# Changes to an antibody Fv against a bacterial MmcQ/YjbR family protein

The target was a bacterial MmcQ/YjbR family DNA-binding protein.

Target sequence: MDGDQVRNWLRGQPGASETTPFGPDALVYKVGGKMFAVTPLDGSTVTLKCDPGWASVLRAQHSQITPGYHTNKRHWNTVRIDAALPSDLVLEMLEHSYTLVVDSLSRPARSRLRSSS

Starting Fv, numbered sequentially along each chain: VH: EVQLVESGGDLVKPGGSLKLSCAASGFTLDDYWTSWVRQTPDKRLEWVATISQFDGKEYYPDTVKGRFTISRDNAKNTLYLQMSSLKSEDTAMYYCTRSLEVGEILIYAMGYWGQGTSVTVSS VL: NIMMTQSPSSLAVSAGEKVTMNCKSSQSLRKDRYFGKDLAWYQQKPGQSPKLLIYWVSFRNSGVPDRFTGSGSGTDFTLTISSVQTEDLAVYYCHQHDGNGRITFGGGTKLEIK

Here is the predicted structure of the unmutated complex.
């Protein structure tokens, strides 16, 4: 997956918003008011929420995956978007981040996402 | 609510040692950049130590390097500053600080400060 | 190491006046890949701990009135108070973080209200 494909996927998620709350150079993706991704405009990386156990495994196995840039190192990874990582893995990490954040929402907020899909 | 409470400040003689504590509540200490900053009697602020949230690496200015050690106890949620070979110029109010967080983004700026603990180094 | 120089060291103004204070770094500050430069401003009222006003040059911290504005580029940074209030009596400090864990404060600007 390239940076445009990553951004298109993020933007297409149910209830997703794309904003620039920290200036023009980073895109922040939220669902239910909570961030599930951030990426620079050039699409060179994406920072994603991750289960702490899996985050450690991913970093150990892939040099392209590092502790979350300006985020909690335990719960976030930064993923370099280049041809070296399998597209299926990148997609799995994207889906995982979105699901983790949705699962952290209040029951009314989750219900609103399901009813609008 | 986020709180930082410093303790352990005292009057010590030159060459002495002292250990400062900062009890953190309302957040997990290991999840943030945390620092010690001192304010000297002339009101200047001086950074003295940081533990990086990213990799746990410690940073010191040359003025205290080799004499001061920052550490933390995650089980007690407490930050420490071990000071040794104390000099009169180490006389200051010592503040514990935590990085700011906005929306999940950690910002290096010091968003939270404790009340401080006073250290006086005098013969 | 990056040195931070603040000017003036002190000033006194009447309530309602505009105030500008300056912070100069000894070298250009590192621009973050996603964000601005790690330049912050702190307010310390008498008898209180410092309080964060501005981060990344120009972003107001939560609860900071919009009369406080940060700006700057290169090595020159300013804090402006558009209409000073009596509660703004404080010392103001600038601060930089170099991205590698090293931190430097300016010497402070003392603001008094006539």
């Amino acid at each position: 997956m390239d940076g445009d494909q990553v951004r298109n996927w993020l933007r297409g998620q149910p209830g997703a918003s794309e904003t620039t709350p920290f200036g023009p150079d980073a895109l922040v993706y939220k669902v239910g008011g909570k961030m599930f991704a951030v990426t620079p405009l050039d699409g060179s990386t994406v920072t994603l929420k991750c289960d702490p156990g899996w985050a450690s495994v991913l970093r150990a196995q892939h040099s392209q995956i590092t502790p979350g840039y300006h985020t909690n190192k335990r719960h976030w990874n930064t993923v370099r978007i280049d041809a070296a990582l399998p597209s299926d893995l990148v997609l799995e990490m994207l889906e995982h981040s979105y699901t983790l954040v949705v699962d952290s929402l209040s029951r009314p907020a989750r219900s609103r996402l399901r009813s609008s899909s | 609510e986020v709180q930082l409470v410093e303790s352990g400040g005292d009057l010590v003689k030159p060459g002495g040692s002292l250990k400062l504590s900062c009890a953190a509540s309302g957040f997990t200490l290991d999840d943030y950049w945390t620092s010690w900053v001192r304010q000297t009697p002339d009101k200047r602020l001086e950074w003295v130590a940081t533990i990086s949230q990213f990799d746990g690496k410690e940073y010191y200015p040359d003025t205290v390097k080799g004499r001061f050690t920052i550490s933390r106890d995650n089980a007690k949620n407490t930050l420490y500053l071990q000071m040794s070979s104390l000099k009169s110029e180490d006389t200051a109010m010592y503040y514990c600080t935590r990085s700011l967080e906005v929306g999940e983004i950690l910002i290096y700026a010091m968003g939270y400060w404790g009340q401080g603990t006073s250290v006086t180094v005098s013969s | 190491n990056i040195m931070m120089t603040q000017s003036p060291s002190s000033l006194a103004v009447s309530a309602g006046e505009k105030v500008t204070m300056n912070c100069k770094s000894s070298q250009s500050l590192r621009k973050d890949r996603y964000f601005g430069k790690d330049l912050a401003w702190y307010q310390q009222k008498p008898g209180q701990s410092p309080k964060l006003l501005i981060y990344w040059v120009s972003f107001r911290n939560s609860g900071v009135p919009d009369r406080f504005t940060g700006s700057g580029s290169g090595t020159d940074f300013t804090l402006t108070i558009s209409s000073v209030q009596t509660e703004d009596l404080a010392v103001y400090y600038c601060h930089q973080h170099d991205g590698n864990g090293r931190i430097t404060f300016g010497g402070g600007t003392k603001l008094e209200i006539k």

All structures and outcomes here came from computation, not from experiments.

## Light-chain R33Q

Light-chain R33, in CDR-L1, hydrogen-bonded to target S44. The R33Q variant was predicted to keep the affinity of the starting design, which remained the reference. Glutamine also bonded to S44, so a neutral polar side chain apparently sufficed.

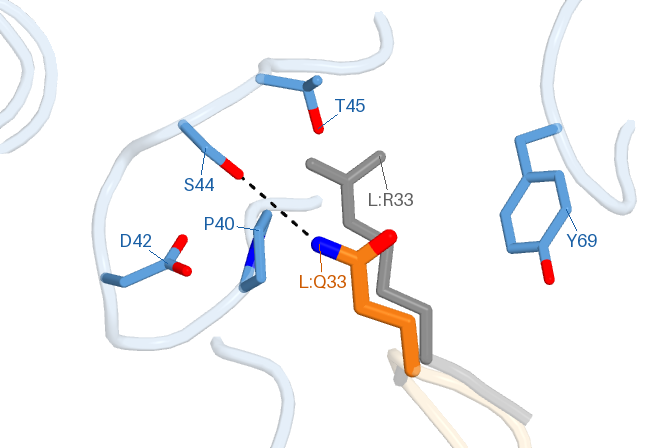
Light-chain R33Q is shown with the old side chain gray, the new one orange and target residues, including D42 and S44, blue. Each close-up shows one of several predicted models, with close polar atoms joined by dashes; the text follows the consensus of the predictions, so the two can differ.

## Heavy-chain F54Y

Heavy-chain F54, in CDR-H2, rested against target P67. With tyrosine there, predicted affinity rose, and this variant became the reference. The ring still met P67, while heavy-chain Q53 gained a hydrogen bond to the backbone of target T71. The benefit may therefore have been indirect.

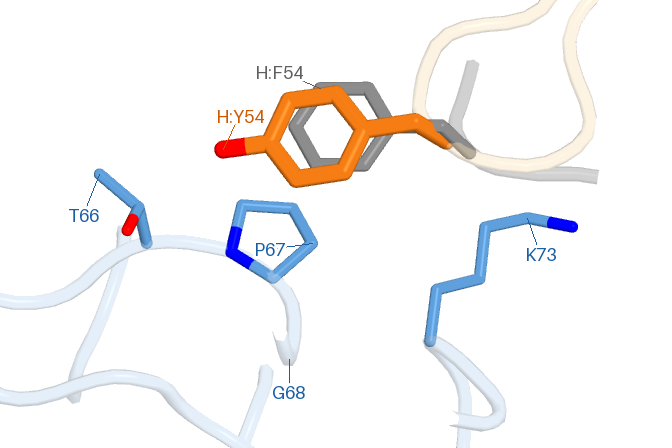
Heavy-chain F54Y is shown near target P67 and K73.

## Light-chain F35I

Light-chain F35, in CDR-L1, touched target F22 and H70. Isoleucine was detrimental to modelled binding and was not kept. It reached only F22, and light-chain Y34 lost its hydrogen bond to target T45. The broader phenyl ring probably bridged the two target rings better.

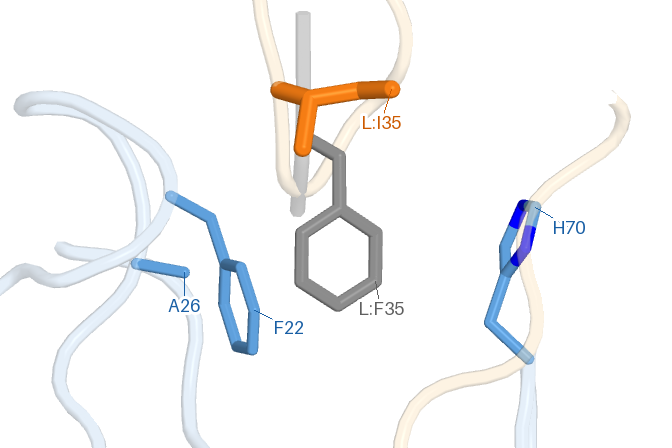
Light-chain F35I is shown with target F22, A26 and H70.

## Light-chain F59I

Light-chain F59, in CDR-L2, also lay against target F22. F59I was computed to be binding-neutral, leaving the reference unchanged. Isoleucine preserved the contact, suggesting that it needed no aromatic ring. Nearby, light-chain F35 picked up target A26, while light-chain Y34 lost target V38.

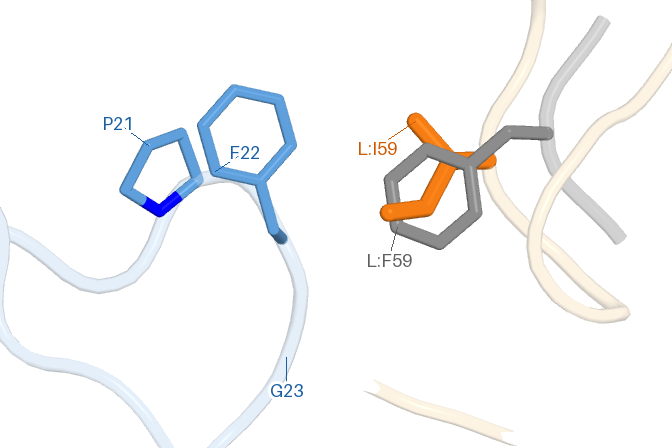
Light-chain F59I appears beside target P21, F22 and G23.

## Heavy-chain V102I

Heavy-chain V102, in CDR-H3, was another partner of target F22. The V102I variant was expected to match the reference in affinity and was not adopted. Isoleucine still touched F22, and heavy-chain D31 gained packing against target N72, but the extra carbon seemed to add little.

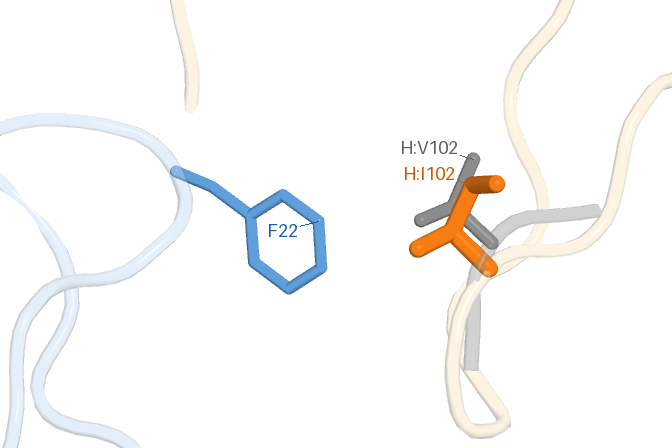
Heavy-chain V102I appears beside target F22.

## Heavy-chain Y54G

Glycine replaced heavy-chain Y54, removing the ring that met target P67. Predicted affinity held steady, and the reference kept tyrosine. Glycine made no lasting contact. Heavy-chain D30 lost its hydrogen bond and salt bridge to target K73, while heavy-chain Q53 traded one hydrogen bond with K73 for another. Packing against P67 looked dispensable, though the contacts did not explain why glycine matched tyrosine when phenylalanine had not.

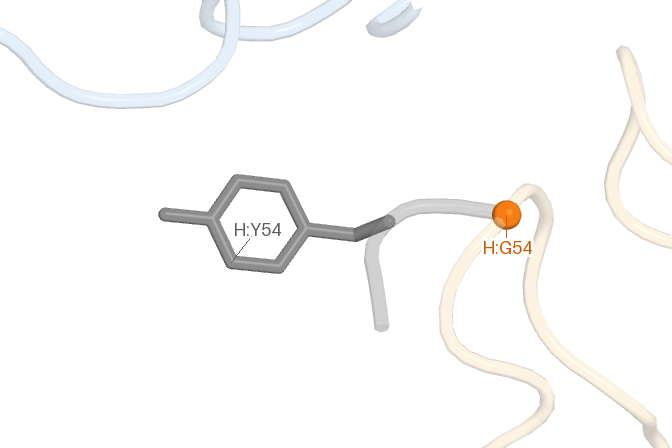
Heavy-chain Y54G is shown with the old binder laid onto the new pose and no target residue near enough to draw.

## Heavy-chain D30S

Heavy-chain D30, in CDR-H1, formed salt bridges with target K73 and R74, plus a backbone hydrogen bond to K73. D30S was detrimental to predicted binding and was dropped. Serine only grazed R74, and heavy-chain Q53 lost its bond to target T71. Since Y54G had shed the same K73 links harmlessly, losing the charge pair with R74 was the likelier cause.

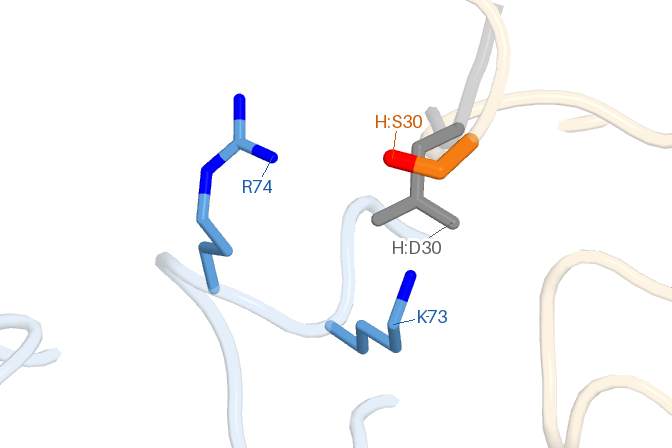
Heavy-chain D30S is shown with target K73 and R74.

## Heavy-chain L106A

Heavy-chain L106, in CDR-H3, hydrogen-bonded to target H70 through its backbone and packed against H70 and T71. L106A was a large loss for modelled binding and was discarded. Alanine retained the H70 contacts but no longer reached T71, which suggested that leucine's bulk mattered. A new hydrogen bond from heavy-chain E104 to target W76 did not compensate.

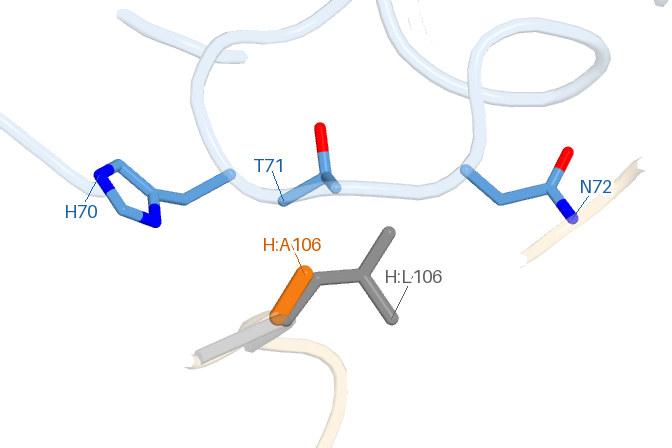
Heavy-chain L106A is shown with target H70, T71 and N72.

## Heavy-chain Y108R

Heavy-chain Y108, in CDR-H3, leaned on target H70. The Y108R variant was predicted to retain about the same affinity, so the reference stood. Arginine found no stable partner, and heavy-chain Q53 lost its bond to target T71. Light-chain D32 now packed against H70, perhaps covering for the missing ring.

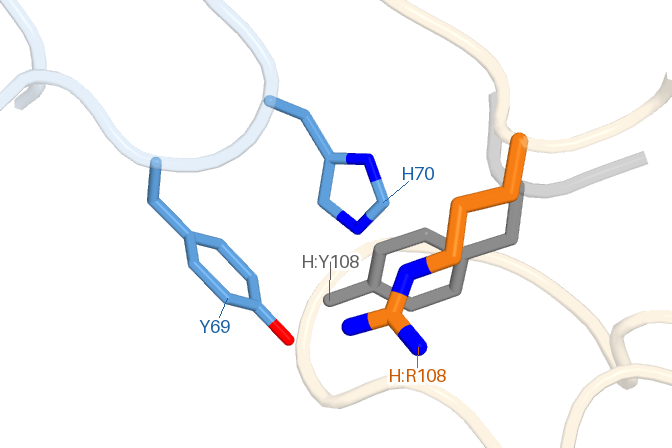
Heavy-chain Y108R appears near target Y69 and H70.

## Light-chain F59W

Light-chain F59, which touched target F22, was enlarged to tryptophan. Computed affinity stayed level, and phenylalanine was retained. The larger ring reached target P21 as well as F22. Together with F59I, this suggested a position tolerant of different hydrophobic shapes.

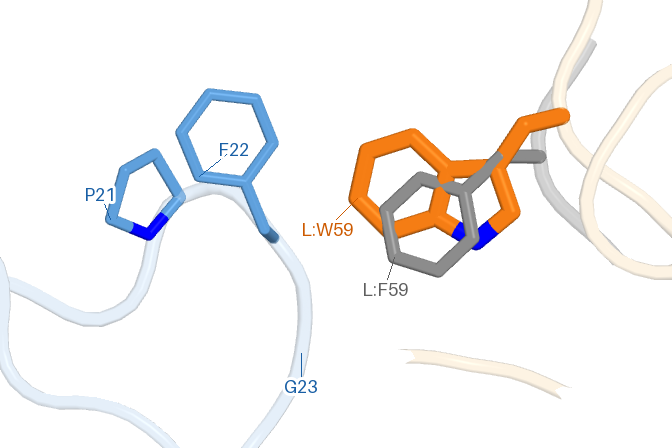
Light-chain F59W is shown with target P21, F22 and G23.

## Heavy-chain L106G

Heavy-chain L106G removed the side chain that lay against target H70 and T71. It was detrimental to predicted binding, so leucine stayed. The backbone hydrogen bonds survived, but the packing disappeared, and light-chain Y34 lost target V38. Backbone bonding alone again seemed insufficient, although the contacts did not explain why glycine cost less than alanine.

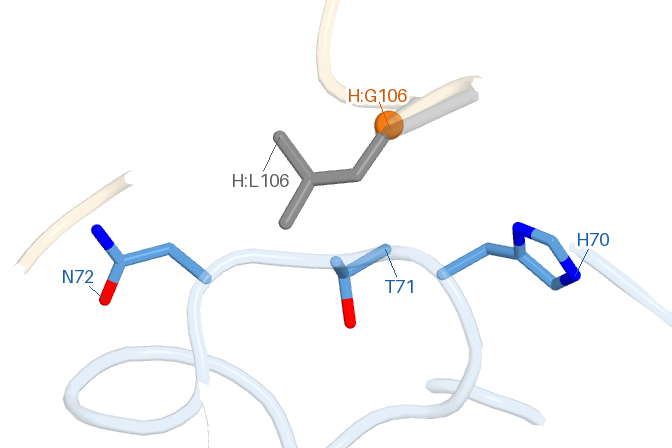
Heavy-chain L106G appears beside target H70, T71 and N72.

## Light-chain K31D

Light-chain K31, in CDR-L1, formed a salt bridge with target D25. Reversing its charge with K31D was binding-neutral in the prediction, and the reference was unchanged. Aspartate had no persistent target contact. The original pair probably contributed little, as is common where water competes for charged groups.

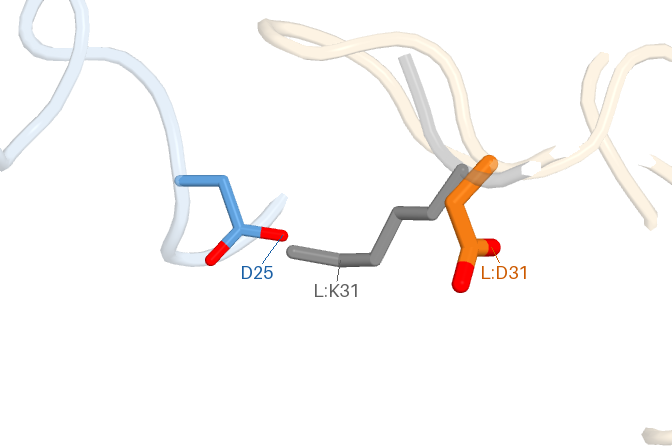
Light-chain K31D is shown with target D25.

## Heavy-chain D31W

Heavy-chain D31, in CDR-H1, hydrogen-bonded to target N72 and paired with target R74. The D31W variant was predicted to lose affinity and was set aside. Tryptophan packed against both residues, but neighbouring heavy-chain D30 lost its links to target K73 and R74. Added bulk apparently could not replace charge pairing at this basic loop.

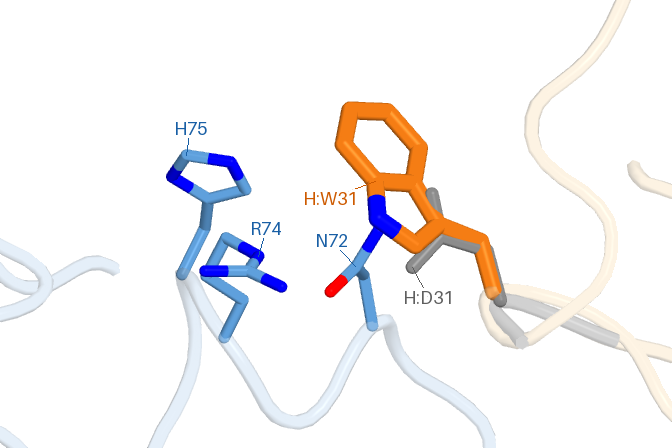
Heavy-chain D31W appears near target N72, R74 and H75.

## Heavy-chain I105A

Heavy-chain I105, in CDR-H3, sat against target F22 and M35. When it was trimmed to alanine, modelled affinity fell sharply, and the change was rejected. Alanine touched only F22, and light-chain Y34 lost its bond to target T45. Losing hydrophobic contact with M35 was the likely cost.

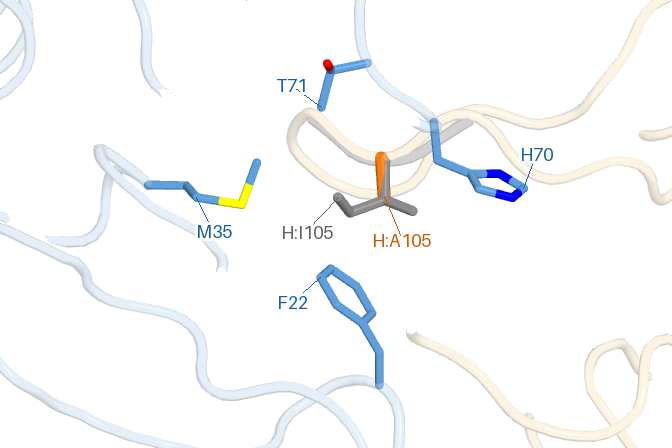
Heavy-chain I105A is shown with target F22, M35, H70 and T71.

## Heavy-chain I105T

Heavy-chain I105T put a smaller, polar, but still branched residue where isoleucine met target F22 and M35. It was strongly detrimental to computed binding and was not carried forward. Threonine kept F22 but missed M35. New packing by light-chain D32 on target H70 and light-chain F59 on target P21 did not rescue it. Both replacements pointed to a need for nonpolar reach.

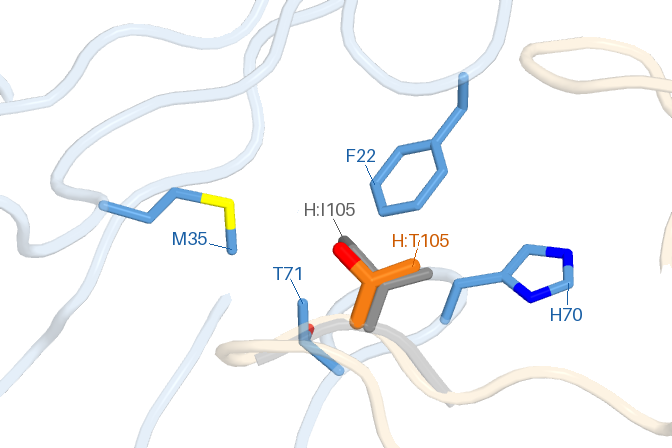
Heavy-chain I105T appears among target F22, M35, H70 and T71.

## Heavy-chain D55E

Heavy-chain D55, in CDR-H2, had no consistent contact with the target. D55E was a gain for predicted binding and entered the reference. The longer glutamate only brushed target P67 and K73, but its neighbours' contacts shifted. Heavy-chain Y54 now packed against target K73 and R74, heavy-chain Q53 switched to bonding with the K73 backbone, and heavy-chain D30 released K73. The gain plausibly came from this rearrangement, particularly the new tyrosine packing.

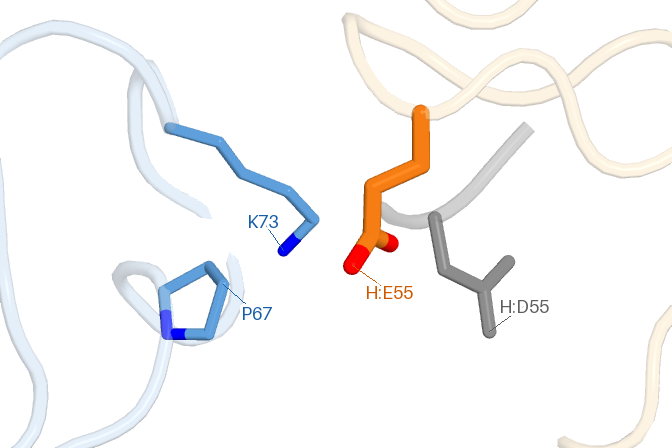
Heavy-chain D55E is shown with target P67 and K73.

## Light-chain Y34M

Light-chain Y34, in CDR-L1, touched target V38, P40 and Y69 and hydrogen-bonded to target T45. The Y34M variant was predicted to gain affinity and became the reference. Methionine gave up that hydrogen bond but kept the packing and added target A26 and T39, while light-chain R33 regained its bond to target S44. A flexible nonpolar chain probably fitted this largely hydrophobic patch better than a rigid ring.

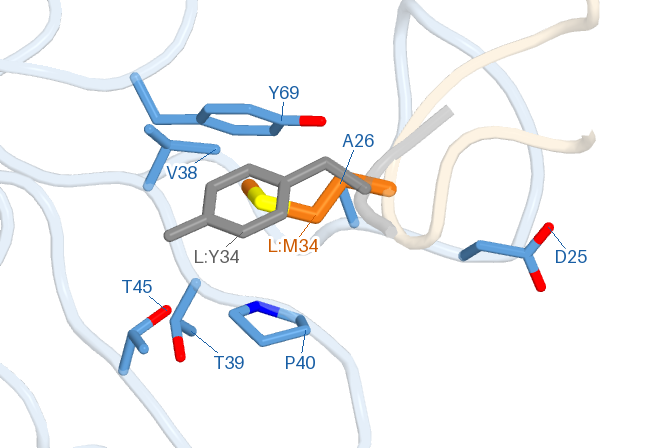
Light-chain Y34M is shown among target A26, V38, T39, P40, T45 and Y69.

## Heavy-chain F54Y and D55E with light-chain Y34M

The best design carried these three changes. Its predicted binding was far better than that of the starting Fv, and its interface was modelled with confidence.

Final sequence: VH: EVQLVESGGDLVKPGGSLKLSCAASGFTLDDYWTSWVRQTPDKRLEWVATISQYEGKEYYPDTVKGRFTISRDNAKNTLYLQMSSLKSEDTAMYYCTRSLEVGEILIYAMGYWGQGTSVTVSS VL: NIMMTQSPSSLAVSAGEKVTMNCKSSQSLRKDRMFGKDLAWYQQKPGQSPKLLIYWVSFRNSGVPDRFTGSGSGTDFTLTISSVQTEDLAVYYCHQHDGNGRITFGGGTKLEIK

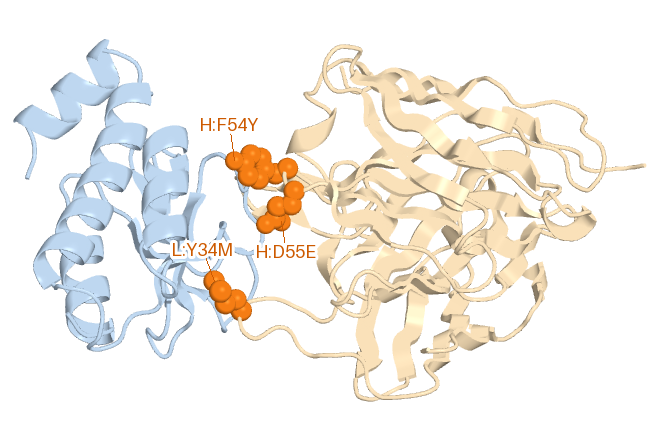
The whole complex is shown with the target pale blue, the binder pale orange and the changed side chains as orange spheres.

## What this target wanted from a binder

The predictions most strongly favored sizeable aliphatic side chains in CDR-H3, with heavy-chain I105 against target F22 and M35, and heavy-chain L106 against target H70 and T71. In the light chain, they favored an aromatic F35 spanning target F22 and H70, and a flexible, hydrophobic M34 around target V38 and P40.

At the target's basic loop, they favored acidic heavy-chain D30 and D31 paired with target R74, along with heavy-chain Y54 and E55 near target K73. Light-chain positions 31, 33 and 59 and heavy-chain positions 102 and 108 tolerated the replacements tried without improving.

The changes to avoid, according to the predictions, were shrinking heavy-chain I105 or L106, removing the ring of light-chain F35, and giving up either acid facing target R74.